# Lecture notes: what a nanobody needs to hold a GFA family protein

The target is a GFA family protein from Sphingomonas.

Target sequence: MTGGSCHCGTVRFTVPAPPVEVTECHCSICTKLGSLCCYYPPDQFAITQGEAELSIYQWGDRLLDFRFCSRCSAMIGWRIHPGLEEECYPGRVGAKVGVNARLIDGIDARTLPRRVIDGPPD

Starting nanobody, numbered in sequence from its first residue: EVQLLESGGGLVQPGGSLRLSCAASGRTSFIYYLGWFRQAPGKGREFVATINWKRDRTYYGDSVKGRFTISRDNSKNTAYLQMNSLRAEDTAVYYCAARLIGFFDYNDEDDYNYWGQGTQVTVSS

The predicted pose of the binder on its target:
């Protein structure tokens, strides 16, 4: 298990292992966030501290909850908005959550192999 | 729910051309990528081409780059795959596929949420 946290330490999480690559999304939200995403199955990502201190941001089609530490504003990741999982992933096959790899302990996400995507429309 | 309907498959000689169509219906406003995968007999599905539905940005598999062109018609919720310089190796069932989440690579079939029934393309003399 590998840990991660926001800047102030209020929100902590675990993932099974550090990522071997990251995704740079060029949508309007991720461009402004500067985040580098990696992905895990939903049952393998856990908020271990500070879940009540998360703020949620939605935009556009509102398919995703972008989750931030309410104290320091670090972007933790995103999830499919509760109730939309079956529409986005019929039978839950291939479902994933996004995690900001910049927050994962013990790595420098900037040095990992990077894929670039356009991301969702505005 | 999104429904996808492919058309345009058939038999063609090597060096020939075909144009595939994929008409999308249902909750199409959520589509992020619409594209094609293909499956030859006894093989797994192979990424062919996809288009970012909102930005008209296109992506191609290495085996078809330079020969195939994907495009879309906004008014008809339809994507087109123009296949030129066809080879015997292009023989496959071509599946239209759509995905609603844009935060993953464009070429992984596991991230495509909805699939058509497929259309057969056969390239033979």
């Amino acid at each position: 298990m590998t840990g991660g946290s926001c800047h102030c330490g209020t929100v902590r999480f675990t993932v099974p292992a550090p990522p071997v690559e990251v995704t740079e999304c060029h949508c309007s939200i991720c461009t402004k966030l500067g985040s580098l995403c990696c992905y895990y199955p939903p049952d393998q990502f856990a908020i271990t501290q500070g879940e009540a201190e998360l703020s949620i941001y939605q935009w556009g089609d509102r398919l995703l909850d972008f989750r931030f530490c309410s104290r320091c504003s670090a972007m933790i990741g995103w999830r499919i908005h509760p109730g939309l999982e079956e529409e986005c992933y019929p039978g839950r096959v291939g479902a994933k959550v996004g995690v900001n790899a910049r927050l994962i302990d013990g790595i420098d996400a900037r040095t990992l192999p990077r894929r670039v995507i356009d991301g969702p429309p505005d | 729910e999104v429904q996808l309907l492919e058309s345009g498959g058939g038999l063609v000689q090597p060096g020939g051309s075909l144009r595939l169509s994929c008409a999308a219906s249902g909750r199409t406003s959520f589509i992020y990528y619409l594209g094609w995968f293909r499956q030859a007999p006894g093989k797994g599905r192979e990424f062919v081409a996809t288009i970012n539905w909102k930005r008209d940005r296109t992506y191609y598999g290495d085996s078809v780059k330079g020969r195939f062109t994907i495009s879309r018609d906004n008014s008809k919720n339809t994507a087109y795959l123009q296949m030129n310089s066809l080879r015997a190796e292009d023989t496959a069932v071509y599946y239209c596929a759509a995905r609603l989440i844009g935060f993953f690579d464009y070429n992984d079939e596991d991230d495509y949420n909805y699939w058509g029934q497929g259309t057969q393309v056969t390239v033979s003399s």

Everything said here about structure and binding is computed from models, and no experiment has yet tested it.

## 1. R27D, Y59E, F103S, F104W

Q: The starting nanobody is our first template. If I introduce R27D in CDR1, Y59E in CDR2, and F103S and F104W in CDR3, does predicted binding go down?

A: Yes, it is predicted to drop, so the template stays. Neither the template nor this candidate settles into a pose the model trusts, so there are no contacts to explain the fall. The set adds two acids and removes one aromatic ring, but which mutation matters is unknown.

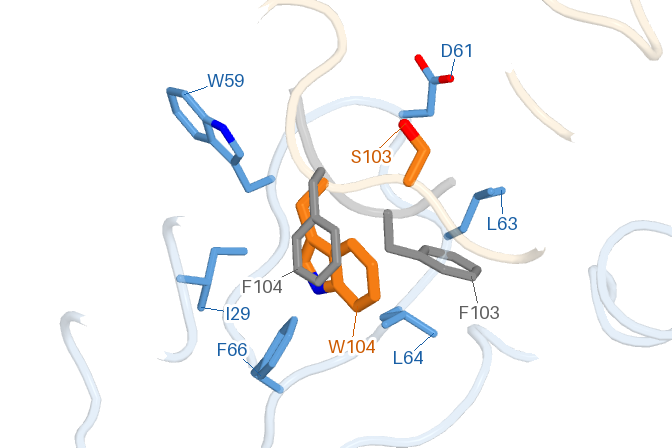
The binder's F104W and F103S, old side chains gray and new ones orange, near the target's I29, W59, D61, L63, L64 and F66 in blue, with the old binder laid onto the new pose. Only one of the repeated predictions is pictured each time, with dashes for its possible hydrogen bonds; a bond that most other predictions lack is treated as absent in the text.

## 2. F30R, R55G, F104L

Q: In which direction do F30R in CDR1, R55G in CDR2 and F104L in CDR3 push predicted binding?

A: Nowhere; it stays about where it was, and the starting nanobody remains the template. Again the model commits to no placement on the target, before or after. Nothing can be said about what R30, G55 or L104 does at an interface.

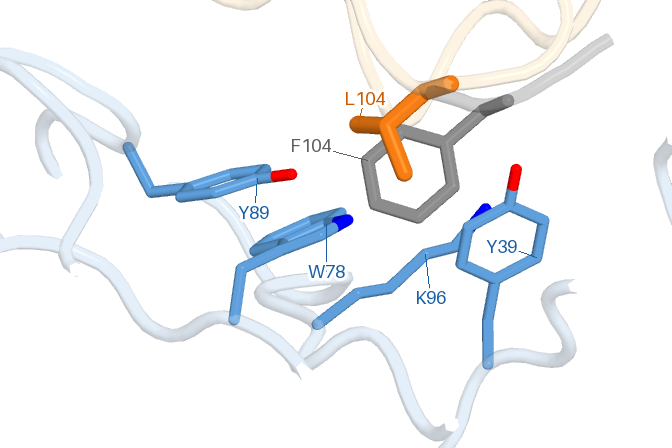
The binder's F104L, with the target's Y39, W78, Y89 and K96.

## 3. L100F, F104L, D105P

Q: I'm sorry to bother you, but could you say whether L100F, F104L and D105P, all in CDR3, are favourable for binding the target?

A: Yes, favourable, and by a large predicted margin; this candidate becomes the template. A trusted pose now appears. F100 rests on the target's L63, E87 and C88, L104 on Y39 and W78, and P105 on Y39 and R115. Probably these greasy side chains suit a largely nonpolar, aromatic surface. F104L also appeared in the previous candidate without any gain, so it doesn't seem sufficient by itself, but the three can't be separated further.

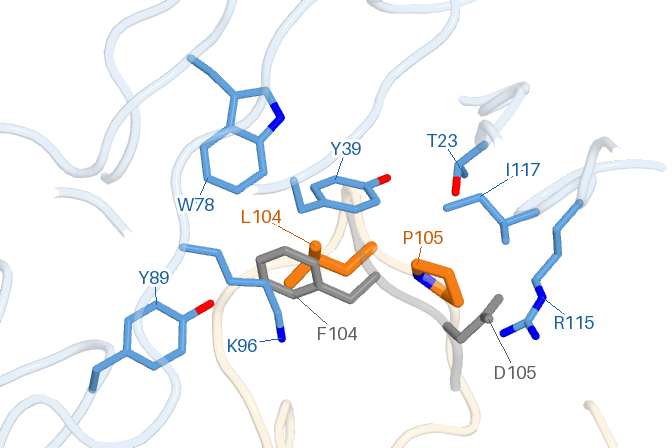
The binder's F104L and D105P, with the target's T23, Y39, W78, Y89, K96, R115 and I117.

## 4. F30W, N52D, G102H

Q: Do F30W in CDR1, N52D in CDR2 and G102H in CDR3 strengthen or weaken the complex with the target?

A: They weaken it, with a large predicted loss, and the template is kept. F30 lay against the target's D61, L63 and E87; W30 swaps D61 for L84. N52 hydrogen-bonds to the target's D118, whereas D52 only grazes P120. H102 gains C27 and P120, and the binder's R55 gains G119 and P120, yet Y33 loses its hydrogen bond to D118. A likely contributor is charge: D52 is an acid placed near another acid.

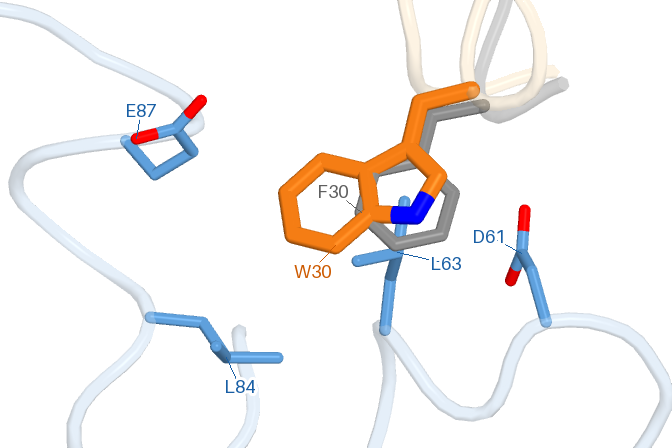
The binder's F30W, with the target's D61, L63, L84 and E87.

## 5. Y32F, R57S, Y106W, D111Y

Q: If I introduce Y32F in CDR1, R57S in CDR2, and Y106W and D111Y in CDR3, does predicted binding go down?

A: Yes, it drops a long way, and the template stands. The trusted pose disappears. In the template, Y32 hydrogen-bonds to the target's D118, R57 rests on G119 and hydrogen-bonds to the backbone of P120, Y106 covers I117, and D111 forms a salt bridge with K96. F32 can't make that hydrogen bond and Y111 can't supply that charge, which may contribute, but four mutations share the blame.

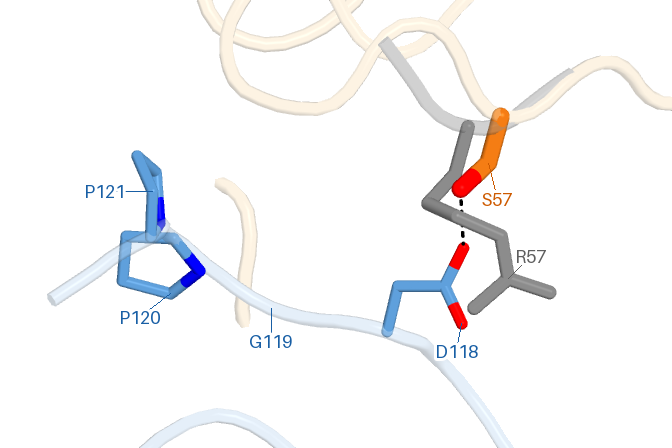
The binder's R57S, with the target's D118, G119, P120 and P121.

## 6. N52E, R57L, Y59I

Q: In which direction do N52E, R57L and Y59I, all in CDR2, push predicted binding?

A: Downward, and steeply; the template is unchanged. Once more the model loses its confident placement. The template's N52 hydrogen-bonds to the target's D118, Y59 to the backbone of D118, and R57 to the backbone of P120 while resting on G119. The new side chains are an acid and two hydrocarbons, so the likely problem is repulsion from D118 plus lost hydrogen bonding. The share of each is unresolved.

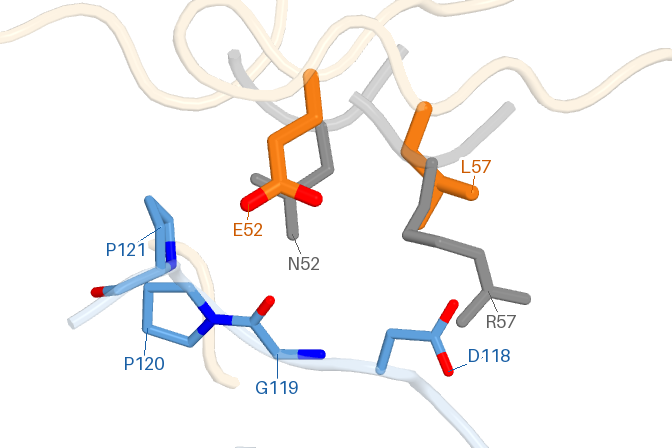
The binder's R57L and N52E, with the target's D118, G119, P120 and P121.

## 7. F103H, N113S

Q: Could I trouble you to say whether F103H and N113S, both in CDR3, are favourable for binding the target?

A: Yes, favourable: predicted binding improves, and this candidate is the new template. H103 keeps every contact F103 had, touching the target's C27, C30, L64, F66 and W78, with its backbone still hydrogen-bonded to Y39. S113 gives up Y89 but keeps P90 and gains a hydrogen bond to the backbone of C88. The binder's D111 also gains a hydrogen bond to Y89. These added polar contacts may explain the gain, though the two mutations came together.

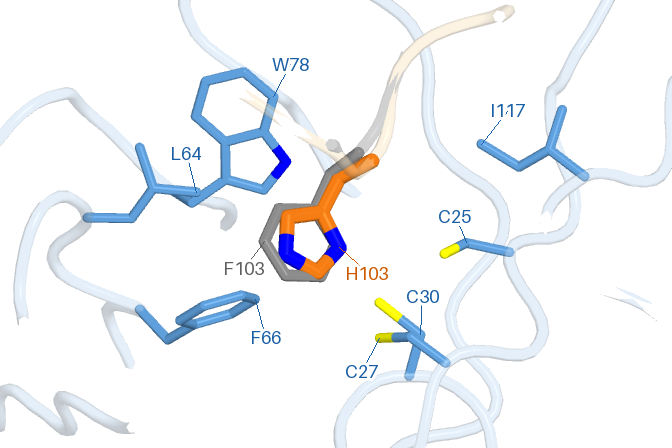
The binder's F103H, with the target's C25, C27, C30, L64, F66, W78 and I117.

## 8. F30Y, H103I, Y114F

Q: Do F30Y in CDR1, and H103I and Y114F in CDR3, strengthen or weaken the complex with the target?

A: They weaken it, by a large predicted step, so the template stays. Y30 keeps the target's D61 and L63 and adds E87. I103 drops C27 and C30 and picks up C25, holding its other contacts. F114 still rests on P90 but loses the hydrogen bond to the backbone of E87, which is expected, since phenylalanine has no hydroxyl. Elsewhere the binder's E1 lets go of E87, and Y32 and N52 let go of D118. No single mutation can be blamed.

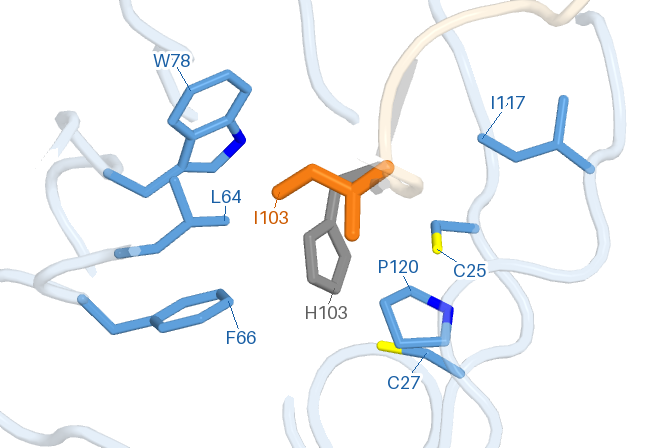
The binder's H103I, with the target's C25, C27, L64, F66, W78, I117 and P120.

## 9. Y59S, H103Y, S113Y

Q: If I introduce Y59S in CDR2, and H103Y and S113Y in CDR3, does predicted binding go down?

A: Yes, it drops, and the template is retained. Y103 reproduces all of H103's contacts, so the contacts give no reason to fault it. S59 loses the hydrogen bond to the backbone of the target's D118, perhaps because serine is much shorter than tyrosine. Y113 gains Y89 and G94 and keeps P90, but loses the backbone of C88, and the binder's D111 loses Y89.

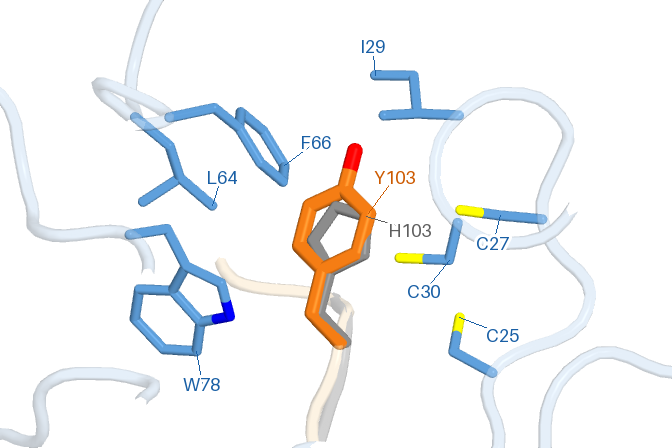
The binder's H103Y, with the target's C25, C27, I29, C30, L64, F66 and W78.

## 10. N52F, Y106L, D111H

Q: In which direction do N52F in CDR2, and Y106L and D111H in CDR3, push predicted binding?

A: Downward, by a large amount; the template remains. F52 lies on the target's P120 and P121, but can't replace N52's hydrogen bond to D118. The binder's Y32, Y33 and Y59 lose their hydrogen bonds at D118 too. L106 has only slight contact with I117, and H111 touches K96 without the salt bridge D111 made, also losing Y89. The likely lesson is that greasy contact doesn't repay the lost polar network, though the mutations aren't separated.

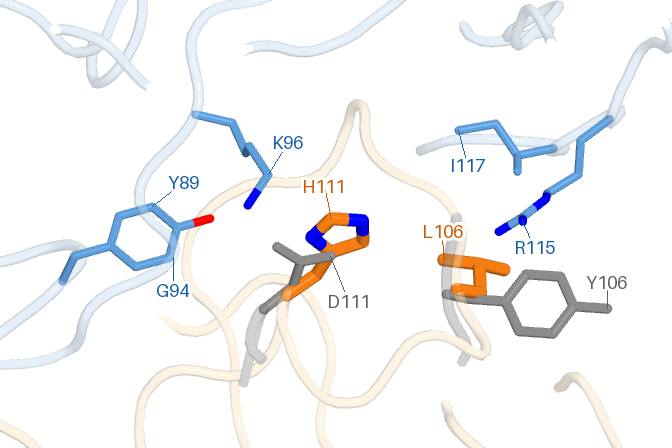
The binder's D111H and Y106L, with the target's Y89, G94, K96, R115 and I117.

## 11. F30Y, R57S, N107D, D111N

Q: Would you mind saying whether F30Y in CDR1, R57S in CDR2, and N107D and D111N in CDR3 are favourable for binding the target?

A: Yes, favourable: a plain predicted gain, and the template moves to this candidate. Y30 adds the target's E87 to D61 and L63. D107 turns a hydrogen bond with R115 into a salt bridge, a sensible pairing of opposite charges that may help. There are costs: S57 and N111 keep only faint contacts, and the binder's Y59, P105 and S113 each lose one. F30Y and R57S each sat in an earlier losing set, so neither need be harmful in itself.

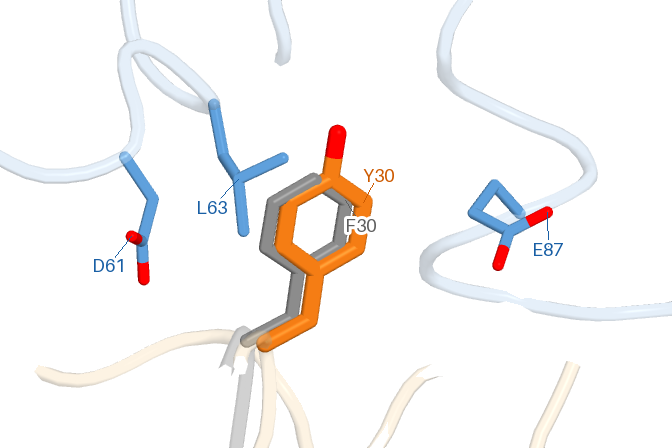
The binder's F30Y, with the target's D61, L63 and E87.

## 12. S29D, Y32N, R99L

Q: Do S29D and Y32N in CDR1, and R99L in CDR3, strengthen or weaken the complex with the target?

A: They strengthen it, again by a plain predicted step, and this candidate becomes the template. The direct contacts don't explain why. D29 loses a faint touch on the target's D61, N32 trades D118 for P120, and residue 99 has no lasting contact either way. Elsewhere, the binder's Y33 and N52 gain hydrogen bonds to the backbone of G119, while K54 loses its salt bridge with D61 and F100 loses E87. Perhaps the smaller N32 lets its neighbours settle, but that is only an inference.

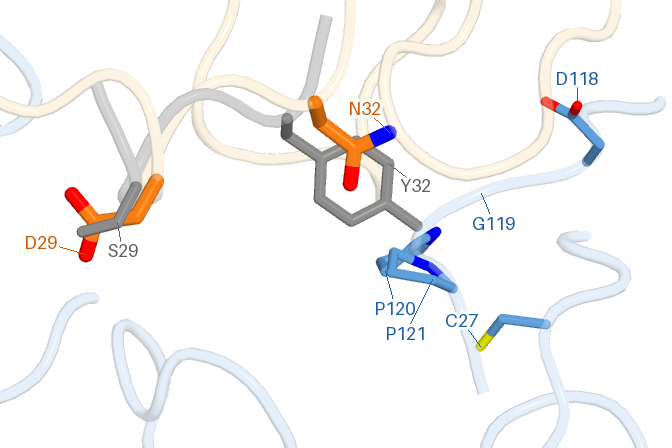
The binder's Y32N and S29D, with the target's C27, D118, G119, P120 and P121.

## 13. Y30L, N52S, F100K

Q: If I introduce Y30L in CDR1, N52S in CDR2 and F100K in CDR3, does predicted binding go down?

A: Yes, it drops, and the template stays. K100 gains a salt bridge with the target's E87, as does the binder's R27, yet the total still falls. L30 keeps L63 but loses E87, K100 leaves C88, and S52 loses D118 and G119 altogether. The binder's Y33 lets go of the same two residues, and R55 loses its salt bridge with D122. Serine's shorter reach may matter at 52, but the three changes are entangled.

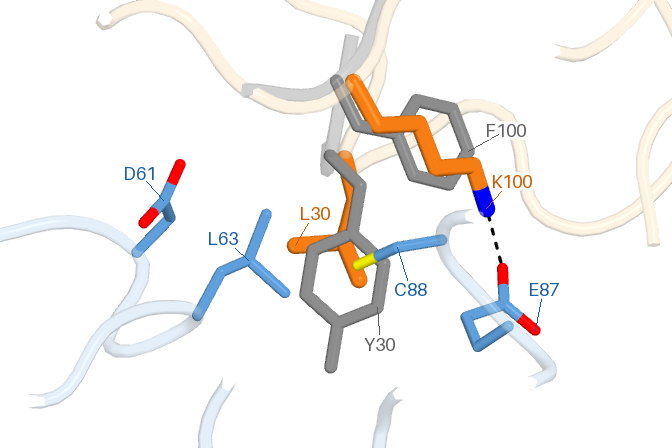
The binder's F100K and Y30L, with the target's D61, L63, E87 and C88.

## 14. Y30N, I101Y, Y114G

Q: In which direction do Y30N in CDR1, and I101Y and Y114G in CDR3, push predicted binding?

A: Downward, and far; the template holds. N30 hydrogen-bonds to the target's E87 but gives up L63. Y101 leaves L63 and W78 for I80 and Y89, keeping L64 and C88. G114 has no side chain to replace Y114's contact with P90 or its hydrogen bond to the backbone of E87, a likely part of the loss. The binder's E1 also loses E87, and Y33 loses G119.

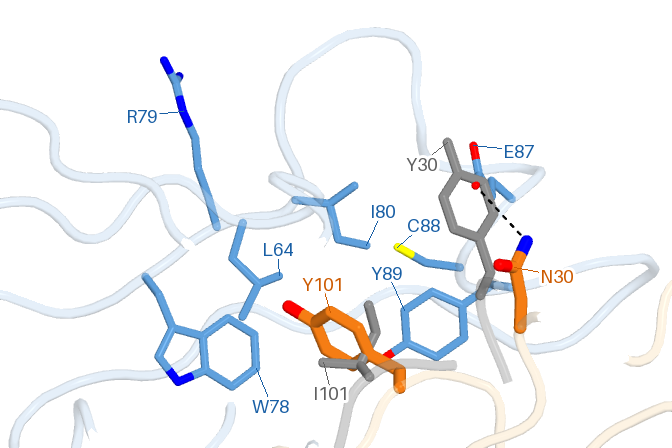
The binder's I101Y and Y30N, with the target's L64, W78, R79, I80, E87, C88 and Y89.

## 15. G102I, P105D, Y114Q

Q: Forgive one more question, but are G102I, P105D and Y114Q, all in CDR3, favourable for binding the target?

A: No, unfavourable, with a large predicted loss; the template is kept. D105 gains a salt bridge with the target's R115 and a hydrogen bond to T23, but it leaves Y39 and sits near E21, where like charges should repel. Q114 only brushes E87 and P90, and I102 makes no more than glancing contacts. The binder's Y33 and N52 also lose the backbone of G119. The set doesn't reveal which change costs most.

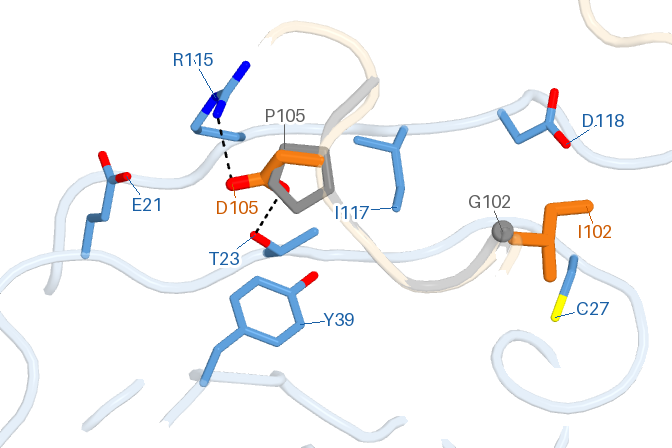
The binder's P105D and G102I, with the target's E21, T23, C27, Y39, R115, I117 and D118.

## 16. R55A, G102E

Q: Do R55A in CDR2 and G102E in CDR3 strengthen or weaken the complex with the target?

A: They weaken it, by a plain predicted margin, and the template stands. R55 hydrogen-bonds to the backbone of the target's D118, G119 and P120 and forms a salt bridge with D122; A55 reaches none of them. E102 brings a negative charge close to D118. Both changes look unfavourable on charge grounds, though they aren't tested apart. The binder's K54 regains D61 and F100 regains E87, evidently without making up the difference.

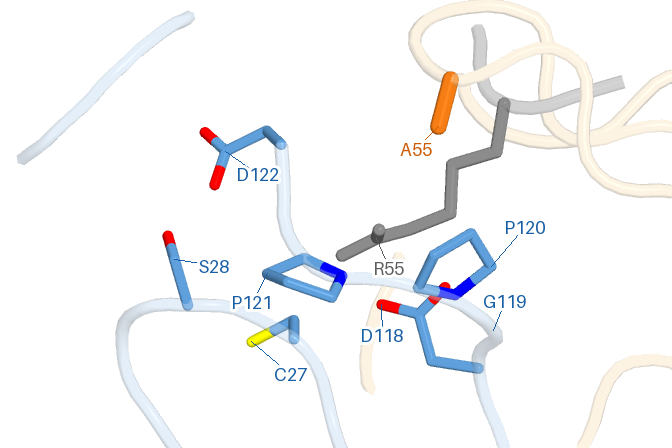
The binder's R55A, with the target's C27, S28, D118, G119, P120, P121 and D122.

## The best design

The template from candidate 12 is never overtaken, so it is the overall best, predicted to bind far better than the starting nanobody.

Final sequence: EVQLLESGGGLVQPGGSLRLSCAASGRTDYINYLGWFRQAPGKGREFVATINWKRDSTYYGDSVKGRFTISRDNSKNTAYLQMNSLRAEDTAVYYCAALFIGHLPYDDEDNYSYWGQGTQVTVSS

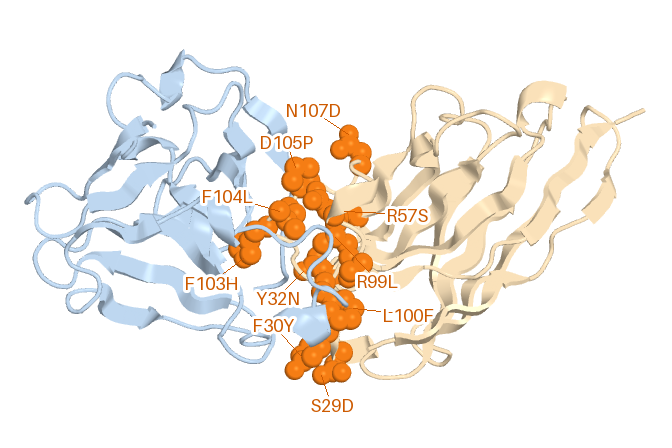
The whole final complex, target pale blue and binder pale orange, with side chains that differ from the start as orange spheres.

## What this target wants from a binder

Q: What do the predictions favor?

A: First, a greasy, partly aromatic CDR3. F100, I101, H103, L104 and P105 cover the target's nonpolar patch around Y39, L63, L64, F66, W78 and C88. At 103, phenylalanine and histidine both serve; isoleucine, serine and tyrosine appear only in losing sets, though tyrosine keeps the contacts.

Second, polar side chains facing the target's D118 to D122 stretch. N52 is the clearest case: aspartate, glutamate, phenylalanine and serine all appear in sets that lose. Y59 and R55 also look worth keeping. Position 57 tolerates serine, and 32 accepts asparagine.

Third, Y114, which pairs a hydrogen bond to the backbone of E87 with contact on P90. Phenylalanine, glycine and glutamine there all come with large losses. Y30 suits L63 and E87, and D107 suits R115.

What should be avoided? Chiefly, new acids near D118, as at 52 or 102, and trading CDR3's greasy contacts for a lone salt bridge, as F100K and P105D do. G102 is best left small: histidine, isoleucine and glutamate all sit in losing sets. Because nearly every mutation came with others, these are leanings to test, not rules.